How can a small helical protein grip a surface that offers, within a short distance, both charges, two aromatic rings and backbone groups open to hydrogen bonding? That is the problem posed by one face of 50S ribosomal protein L30 from Candidatus Woesearchaeota. The target's Thr35, Glu36 and Arg37 lie at one end of the site, beside Gly34. Asn55, Pro57, Asp58 and Ile60 form another patch, and Lys91, Phe93, Phe94 and Ser96 run along a third.

Every structure and every outcome described here was computed; none was measured in a laboratory.

Target sequence: MAKKQKAQDQQVVGEDSTLKELRQKITDNKVVLGTERVLKALREQAVERVLVARNCPDQIRNDLVHYAALVNIPIITLGLNNEELGVFCKKNFFVSVLATQ

The starting binder is a 93-residue helical protein. Its helix 1 supplied most of the modelled contacts, while helix 3 rested against the target's two phenylalanines. At each step, swaps were made in the best design so far, called the parent.

Starting binder sequence: DDEDEEDDEEEDDELEEMLDNARDNYLQFEENFRDEGLFDERMKEFEELYNEFKSEYKRHRKHNKPRKEVLKLFHELQELVKEIMREYRRLRQ

Predicted starting complex, target first:
């Protein structure tokens, strides 16, 4: 019996489910946008997940990695860039960072 | 009411989101253009508009100034962001 190694991008599979869940969280007003607001929410332990755009700046990403690890919160990198994520969130601005609650 | 930022947290969550977004855009541009002198004037233009936006937000919060001016400056800032990103992409092609 051959072992099938599917080159399935976990980002793609997890991204579809992740975006569906994010859409629901946006509808429920359970999303925090912006790095400083997300960091505050992490300190208050009021975060389910952190999501970042594909092109999220390294400075921002490194800060998020540090603080999210302290409270054991996962960070997910989306396949969307900051412009696309802004559109997904239905905002008139580019979004690099958000957290679900 | 002991701190001048209490009204900020309670009153204008949307405007605070916009302020935080503007900071993220500044950091994005700083990273994108760190070693590229071609964009120094664009970064100066962005920083000046960003500082104006922050000042107007402060006046809105402390002096009961209408939020319309804060929103106008934010929209101008977002248009500048789009213009800069278009120029960046054009030069990278």
């Amino acid at each position: 019996m051959a072992k099938k190694q599917k080159a399935q991008d976990q980002q793609v599979v997890g991204e579809d489910s992740t975006l569906k869940e994010l859409r629901q969280k946006i509808t429920d007003n359970k999303v925090v946008l912006g790095t400083e607001r997300v960091l505050k929410a992490l300190r208050e332990q009021a975060v389910e997940r952190v999501l970042v755009a594909r092109n999220c700046p390294d400075q921002i990403r490194n800060d998020l990695v540090h603080y999210a690890a302290l409270v054991n919160i996962p960070i997910i990198t989306l396949g969307l860039n900051n412009e696309e994520l802004g559109v997904f969130c239905k905002k008139n601005f580019f979004v690099s960072v958000l957290a679900t609650q | 009411d002991d701190e001048d930022e209490e009204d900020d947290e309670e009153e204008d969550d949307e405007l605070e989101e916009m302020l935080d977004n503007a900071r993220d855009n500044y950091l994005q541009f700083e990273e994108n253009f760190r070693d590229e002198g071609l964009f120094d004037e664009r970064m100066k233009e962005f920083e000046e508009l960003y500082n104006e936006f922050k000042s107007e937000y402060k006046r809105h919060r402390k002096h009961n100034k209408p939020r319309k001016e804060v929103l106008k400056l934010f929209h101008e800032l977002q248009e500048l962001v789009k213009e800069i990103m278009r120029e960046y992409r054009r030069l990278r092609q």

### Step 1: positions 21, 24 and 28

The swaps were p.Asn21Ser, p.Asp24Glu and p.Gln28Leu, all on helix 1. Asn21 packed against the target's Phe93 and hydrogen-bonded to the backbone of Phe94. Asp24 hydrogen-bonded to Thr35 and lay against Ile60. Gln28 hydrogen-bonded to the backbone of Asn55 and touched Pro57.

After these swaps, the binder was predicted to show a gain in affinity over the parent, so all three were carried forward. Ser21 kept both of Asn21's contacts. Glu24 kept the bonds to Thr35 and added one to the backbone of Ser96, along with packing on Val97. Leu28 gave up its hydrogen bond but packed on Asn55 and Pro57. Glutamate's extra length probably explains its wider reach, though the three swaps share the credit.

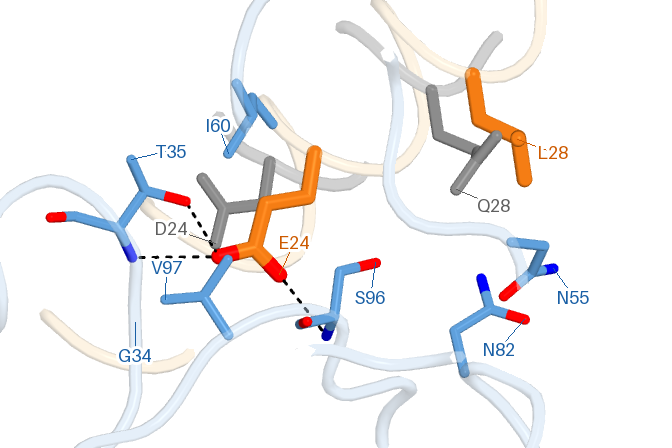
Close-up of p.Asp24Glu and p.Gln28Leu near target residues Thr35, Asn55, Ile60, Ser96 and Val97, with the old side chains gray, the new ones orange and the target's residues blue. Dashes in these pictures mark polar contacts in a single prediction; the text counts only contacts that most of the models share.

### Step 2: positions 21, 24 and 89

The swaps were p.Ser21Thr, p.Glu24Asp and p.Arg89Gln. Ser21 and Glu24 made the contacts just described; Arg89, on helix 3, only grazed the target's Glu83.

Introduced into the parent, the trio was predicted to produce a large loss in binding to the target, and the parent stood. Thr21 packed on Leu33 and Phe93 but no longer hydrogen-bonded to the backbone of Phe94. Asp24 lost its contacts with Ser96 and Val97, and Gln89 had no steady contact. The shorter acid at position 24 may have reached too little of the target, but the swaps cannot be separated.

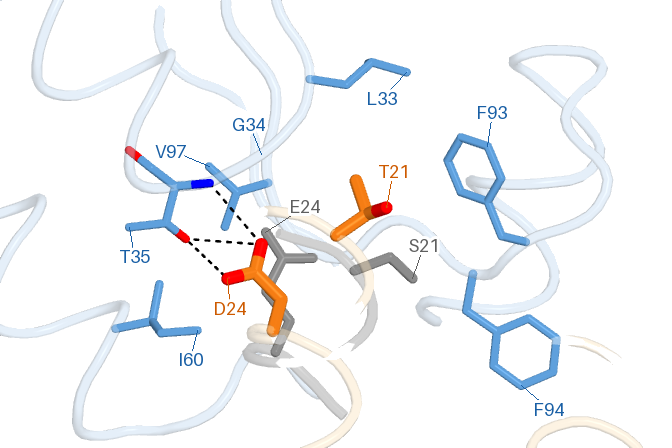
Close-up of p.Glu24Asp and p.Ser21Thr near target residues Leu33, Thr35, Ile60, Phe93, Phe94 and Val97.

### Step 3: positions 21 and 88

The swaps were p.Ser21Phe and p.Tyr88Gln. Ser21 packed on the target's Phe93 and hydrogen-bonded to the backbone of Phe94, while Tyr88 had no steady contact with the target.

The parent was predicted to remain the better binder of the target, and it was kept. Phe21 packed on both Phe93 and Phe94, yet the hydrogen bond was gone; Gln88 touched nothing steadily. A likely reason is that phenylalanine's side chain has no polar group to replace serine's hydroxyl.

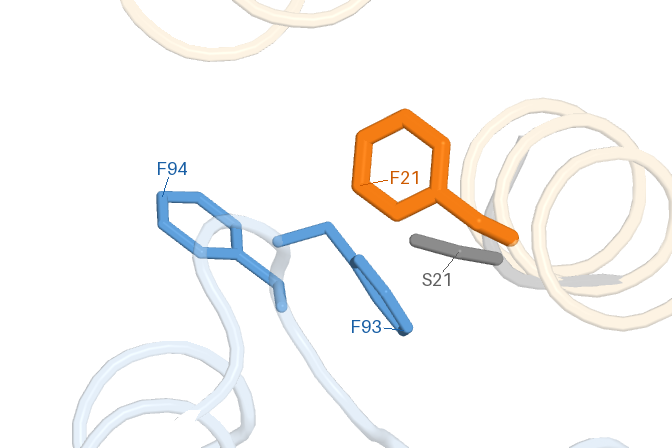
Close-up of p.Ser21Phe beside target residues Phe93 and Phe94.

### Step 4: positions 28 and 31

The swaps were p.Leu28Arg and p.Glu31Leu. Leu28 packed on the target's Asn55 and Pro57. Glu31 packed on Pro57 and Asp58 and hydrogen-bonded to the backbone of Asp58 and Gln59, despite sitting close to Asp58's like charge.

After the pair of swaps, the binder was predicted to show a large loss in affinity relative to the parent, which was retained. Arg28 still packed on the same two residues, but Leu31 held no steady contact. Leucine cannot hydrogen-bond through its side chain, which may account for part of the loss; the pair was not tested apart.

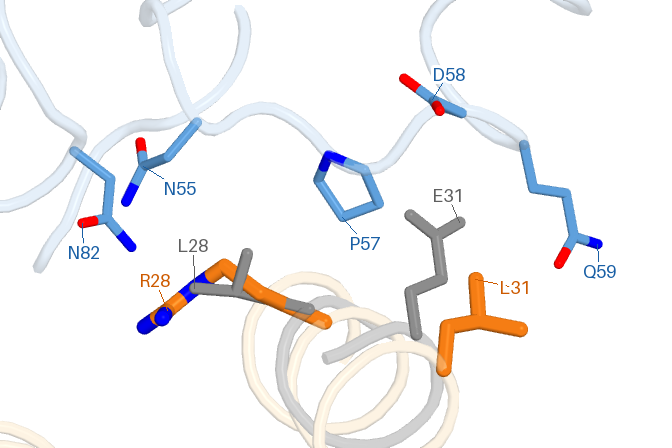
Close-up of p.Leu28Arg and p.Glu31Leu near target residues Asn55, Pro57, Asp58 and Gln59.

### Step 5: positions 13, 24 and 31

The swaps were p.Asp13Glu, p.Glu24Lys and p.Glu31Gln. Asp13 formed a salt bridge with the target's Arg37. Glu24 bonded to Thr35 and the backbone of Ser96, and Glu31 to the backbone of Asp58 and Gln59.

Introduced into the parent, these swaps were predicted to produce a large loss in binding to the target, so none was kept. The model gave no trustworthy arrangement of the complex, leaving no new contacts to read. One plausible contributor is Lys24, which put a positive charge where a negative one had been hydrogen-bonding.

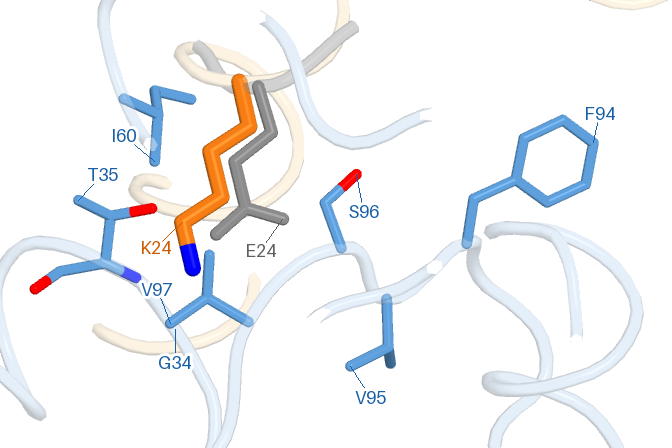
Close-up of p.Glu24Lys, laid onto the earlier design's pose, near target residues Thr35, Ile60, Ser96 and Val97.

### Step 6: positions 20, 23 and 74

The swaps were p.Asp20Glu, p.Arg23Lys and p.Phe74Asn. Asp20 hydrogen-bonded to the backbone of the target's Thr35, Glu36 and Arg37. Arg23 formed a salt bridge with the target's Glu36, and Phe74, on helix 3, packed on Phe93.

The parent was predicted to be the better binder of the target, and it stayed in place. Glu20 lost the bond to the backbone of Arg37, while Lys23 preserved its salt bridge. Asn74 exchanged its packing on Phe93 for a hydrogen bond to the backbone of Asn92. Losing one aromatic ring's contact with another may have been costly, though Glu20 could also have contributed.

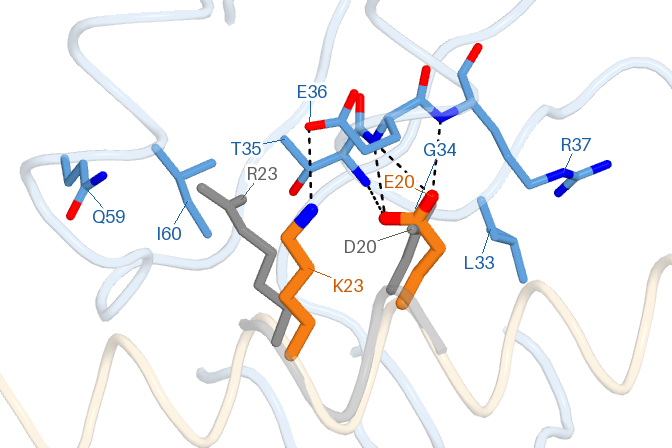
Close-up of p.Asp20Glu and p.Arg23Lys near target residues Gly34, Thr35, Glu36 and Arg37.

### Step 7: positions 13 and 20

The swaps were p.Asp13Glu and p.Asp20Phe. Asp13 paired with the target's Arg37, and Asp20 hydrogen-bonded to the backbone from Thr35 to Arg37.

After the swaps, the binder was predicted to show a loss in affinity relative to the parent, which was kept. Glu13 maintained the salt bridge. Phe20 packed on Gly34, Glu36 and Arg37 but made none of the hydrogen bonds. The likely reason is polarity: an aromatic hydrocarbon cannot satisfy those backbone groups.

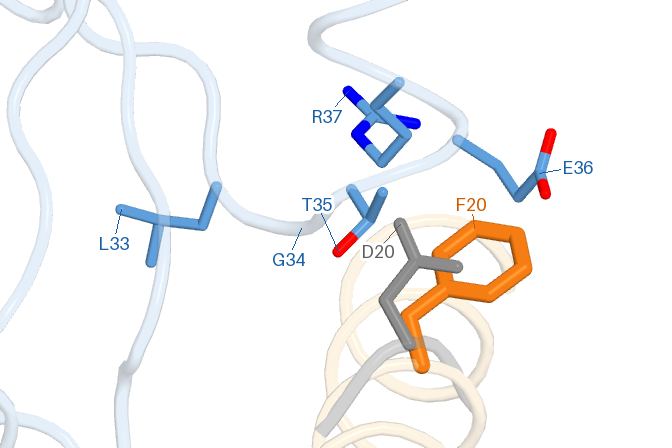
Close-up of p.Asp20Phe near target residues Gly34, Thr35, Glu36 and Arg37.

### Step 8: positions 13 and 24

The swaps were p.Asp13Lys and p.Glu24Gln. Asp13 formed its salt bridge with the target's Arg37; Glu24 bonded to Thr35 and the backbone of Ser96 and packed as far as Val97.

Introduced into the parent, the two swaps were predicted to produce a loss in binding to the target, and neither was adopted. Lys13 lay against Arg37 without a salt bridge. Gln24 still hydrogen-bonded to Thr35 and Ser96, but not to their backbone, and it no longer packed on Val97. Placing lysine beside arginine sets like charges together, a probable cost that came on top of any from Gln24.

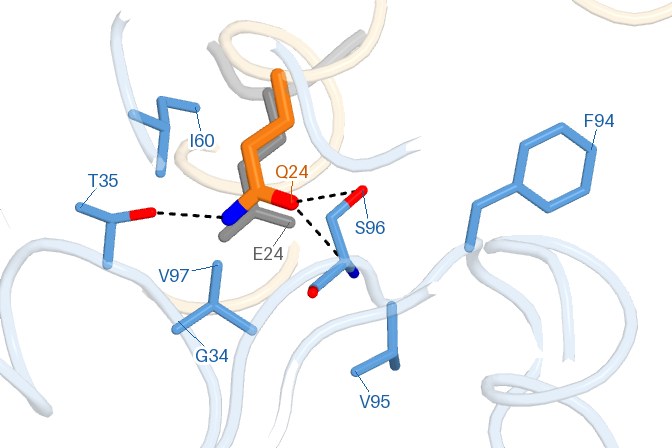
Close-up of p.Glu24Gln near target residues Thr35, Ile60, Ser96 and Val97.

### Step 9: positions 17, 74 and 88

The swaps were p.Glu17Ile, p.Phe74Arg and p.Tyr88Phe. Glu17 packed on the target's Leu33, Arg37 and Phe93 and formed salt bridges with Arg37 and Lys91. Phe74 packed on Phe93, and Tyr88 had no steady contact.

The parent was predicted to outperform the new design as a binder of the target, so it was retained. Ile17 packed on the same three residues but made no salt bridge. Arg74 merely brushed Asn92, and Phe88 remained without steady contact. The missing negative charge at position 17 is one likely cause, and the lost ring at position 74 another.

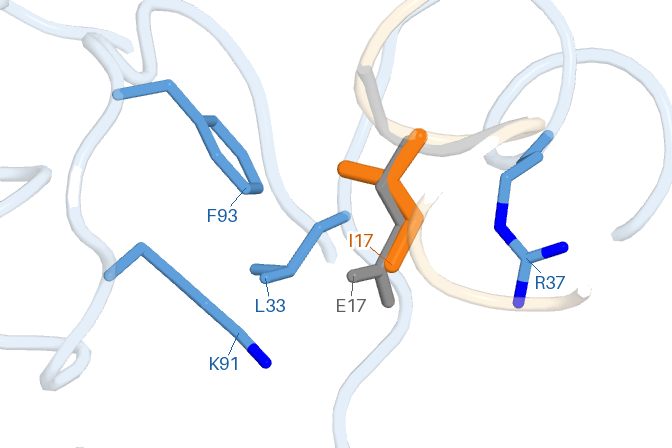
Close-up of p.Glu17Ile near target residues Leu33, Arg37, Lys91 and Phe93.

### Step 10: positions 27 and 36

The swaps were p.Leu27Val and p.Glu36Ile. Leu27 packed on the target's Pro57, Gln59 and Ile60, whereas the binder's own Glu36 had no steady contact with the target.

After these swaps, the binder was predicted to show a gain in affinity over the parent, and both were carried forward. Val27 packed on the same three residues, and Ile36 still touched nothing steadily. The contacts therefore do not explain the gain.

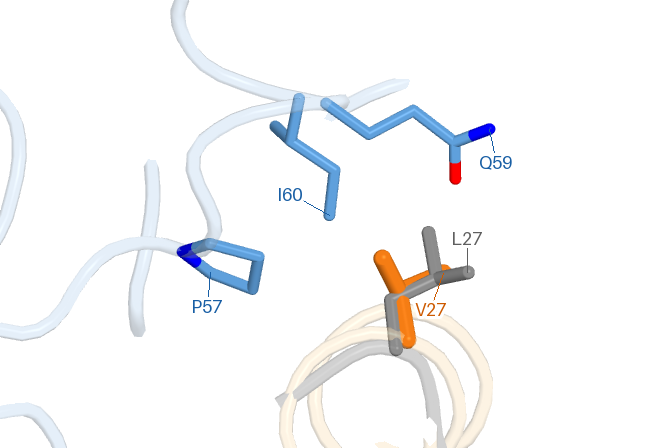
Close-up of p.Leu27Val near target residues Pro57, Gln59 and Ile60.

### Step 11: positions 81 and 85

The swaps were p.Val81Ala and p.Met85Ser, both on helix 3. Val81 packed on the target's Phe94; Met85 only grazed Asn55 and Phe94.

Introduced into the parent, the pair was predicted to produce a gain in binding to the target, and both swaps were carried forward. Ala81 still packed on Phe94, Ser85 just brushed it, and the binder's Asn25 now packed there too. Large side chains may be unnecessary at these two positions, but the contacts give no firm reason for the gain.

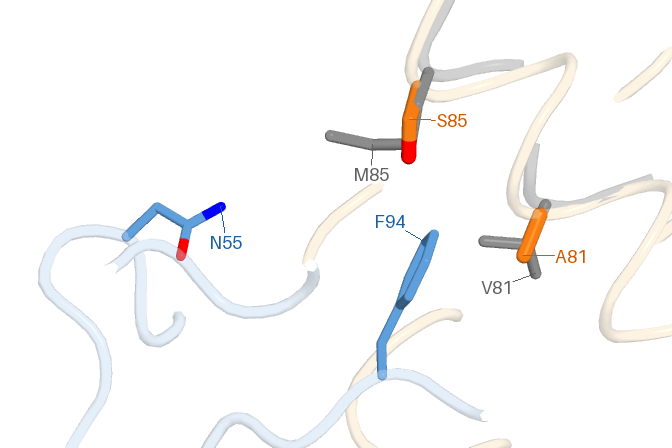
Close-up of p.Met85Ser and p.Val81Ala near target residues Asn55 and Phe94.

### Step 12: positions 24 and 82

The swaps were p.Glu24Lys and p.Lys82Leu. Glu24 made its usual bonds to the target's Thr35 and the backbone of Ser96, and Lys82 packed on Phe94.

The parent was predicted to be the better binder of the target by a wide margin, and it was kept. Once more, the modelled complex was too uncertain for its contacts to be read. The result is consistent with reversed charge being unsuitable at position 24, although Leu82 may also have played a part.

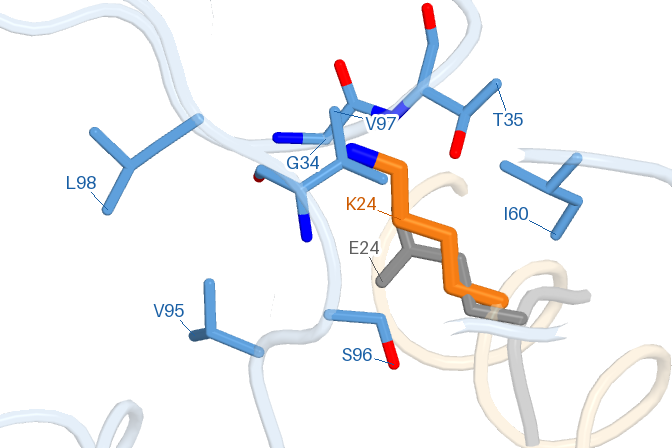
Close-up of p.Glu24Lys, laid onto the earlier design's pose, near target residues Thr35, Ile60, Ser96 and Val97.

### Step 13: positions 17 and 78

The swaps were p.Glu17Tyr and p.Gln78Trp. Glu17 combined packing on the target's Leu33, Arg37 and Phe93 with salt bridges to Arg37 and Lys91. Gln78, on helix 3, packed on Phe93.

After the swaps, the binder was predicted to show a loss in affinity relative to the parent, which stood. Tyr17 retained the packing but not the salt bridges, while Trp78 spread over Asn92, Phe93 and Phe94. The added aromatic contact apparently did not make up for the loss of charge pairing at position 17.

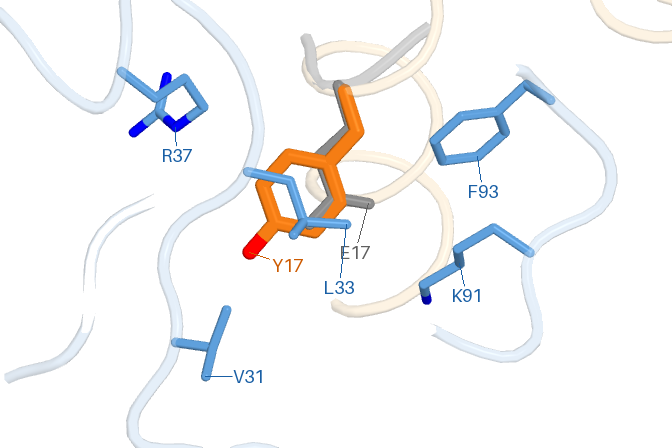
Close-up of p.Glu17Tyr near target residues Leu33, Arg37, Lys91 and Phe93.

### Step 14: positions 18, 24 and 74

The swaps were p.Met18Ile, p.Glu24Pro and p.Phe74Val. Met18 and Phe74 both packed on the target's Phe93, and Glu24 held Thr35 and the backbone of Ser96.

Introduced into the parent, the three swaps were predicted to produce a large loss in binding to the target, and all were dropped. No dependable pose emerged, so their individual effects are unknown. Proline's lack of a polar side chain to replace glutamate's is one probable factor.

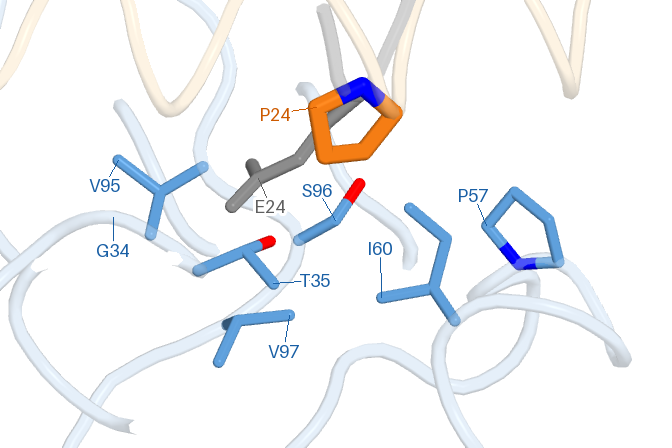
Close-up of p.Glu24Pro near target residues Thr35, Ile60, Ser96 and Val97.

### Step 15: positions 16 and 17

The swaps were p.Glu16Pro and p.Glu17Asp. Glu16 packed on the target's Arg37 and formed a salt bridge with it. Glu17 bridged to Arg37 and Lys91 and packed on Leu33 and Phe93.

The parent was predicted to remain the better binder of the target, and neither swap was kept. Pro16 only grazed Arg37. Asp17 kept its bridge to Arg37 and its packing on Phe93, but lost Lys91 and Leu33. Aspartate's shorter side chain may explain that narrower reach, while Pro16 removed a negative charge nearby.

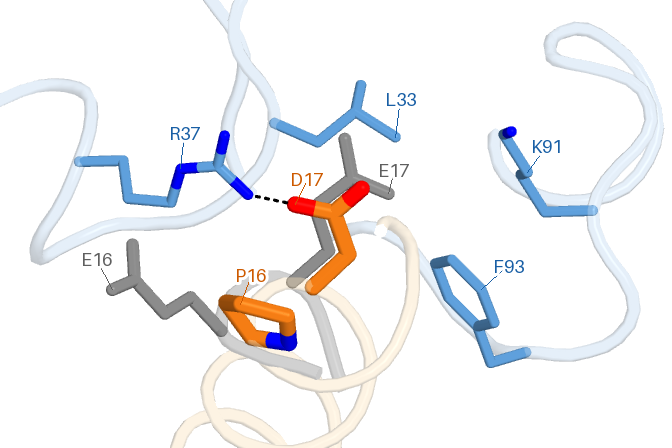
Close-up of p.Glu17Asp and p.Glu16Pro near target residues Leu33, Arg37, Lys91 and Phe93.

### Step 16: positions 16 and 24

The swaps were p.Glu16Asp and p.Glu24Asn. Glu16 packed on and paired with the target's Arg37, and Glu24 bonded to Thr35 and the backbone of Ser96.

After the swaps, the binder was predicted to show a loss in affinity relative to the parent, which was retained. Asp16 barely reached Arg37. Asn24 kept a hydrogen bond to Thr35 and packing on Ile60, but lost Ser96 and Val97. Both new side chains are shorter, and Asn24 is also uncharged, so reduced reach is a likely common cause.

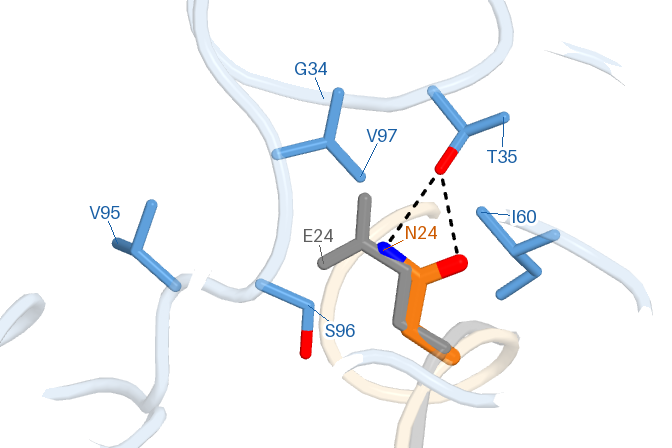
Close-up of p.Glu24Asn near target residues Thr35, Ile60, Ser96 and Val97.

### The best design

The best design overall was the parent established at step 11. It carries Ser21, Glu24, Val27, Leu28, Ile36, Ala81 and Ser85, and it was predicted to bind far better than the starting design.

Best binder sequence: DDEDEEDDEEEDDELEEMLDSARENYVLFEENFRDIGLFDERMKEFEELYNEFKSEYKRHRKHNKPRKEVLKLFHELQELAKEISREYRRLRQ

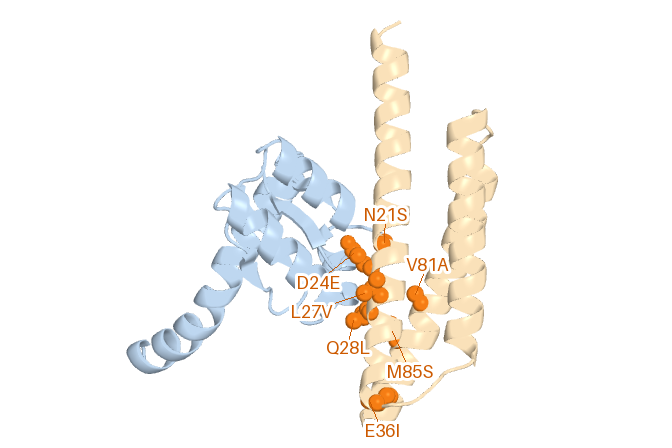
The whole complex of the final design, with the target pale blue, the binder pale orange and the side chains that differ from the start shown as orange spheres.

### What this target wants from a binder

The predictions favor a helix 1 rich in well-placed acids. Position 24 gives the most consistent lesson: glutamate was preferred, while aspartate, asparagine, glutamine, lysine and proline all appeared in designs predicted to be weaker. Each came with other swaps, but together they suggest that both length and negative charge matter beside the target's Thr35 and Ser96.

Glutamate was also favored at positions 16 and 17, facing Arg37 and Lys91. At position 17, packing without charge did not suffice in the combinations tried. Aspartate at position 20 suits the backbone from Thr35 to Arg37, and an acid at position 13 can pair with Arg37. Glutamate at position 31 appears useful despite the nearby Asp58, though its replacements were never tested alone.

Near the target's Phe93 and Phe94, the predictions favor small, polar Ser21 and aromatic Phe74, with modest side chains at positions 81 and 85. Leu28 and Val27 suit the patch around Pro57, although the contacts do not show why valine did better there.

The choices to avoid are a positive charge at position 24, nonpolar replacements for the acids that bond to the target, and extra aromatic bulk bought at the expense of a hydrogen bond or salt bridge.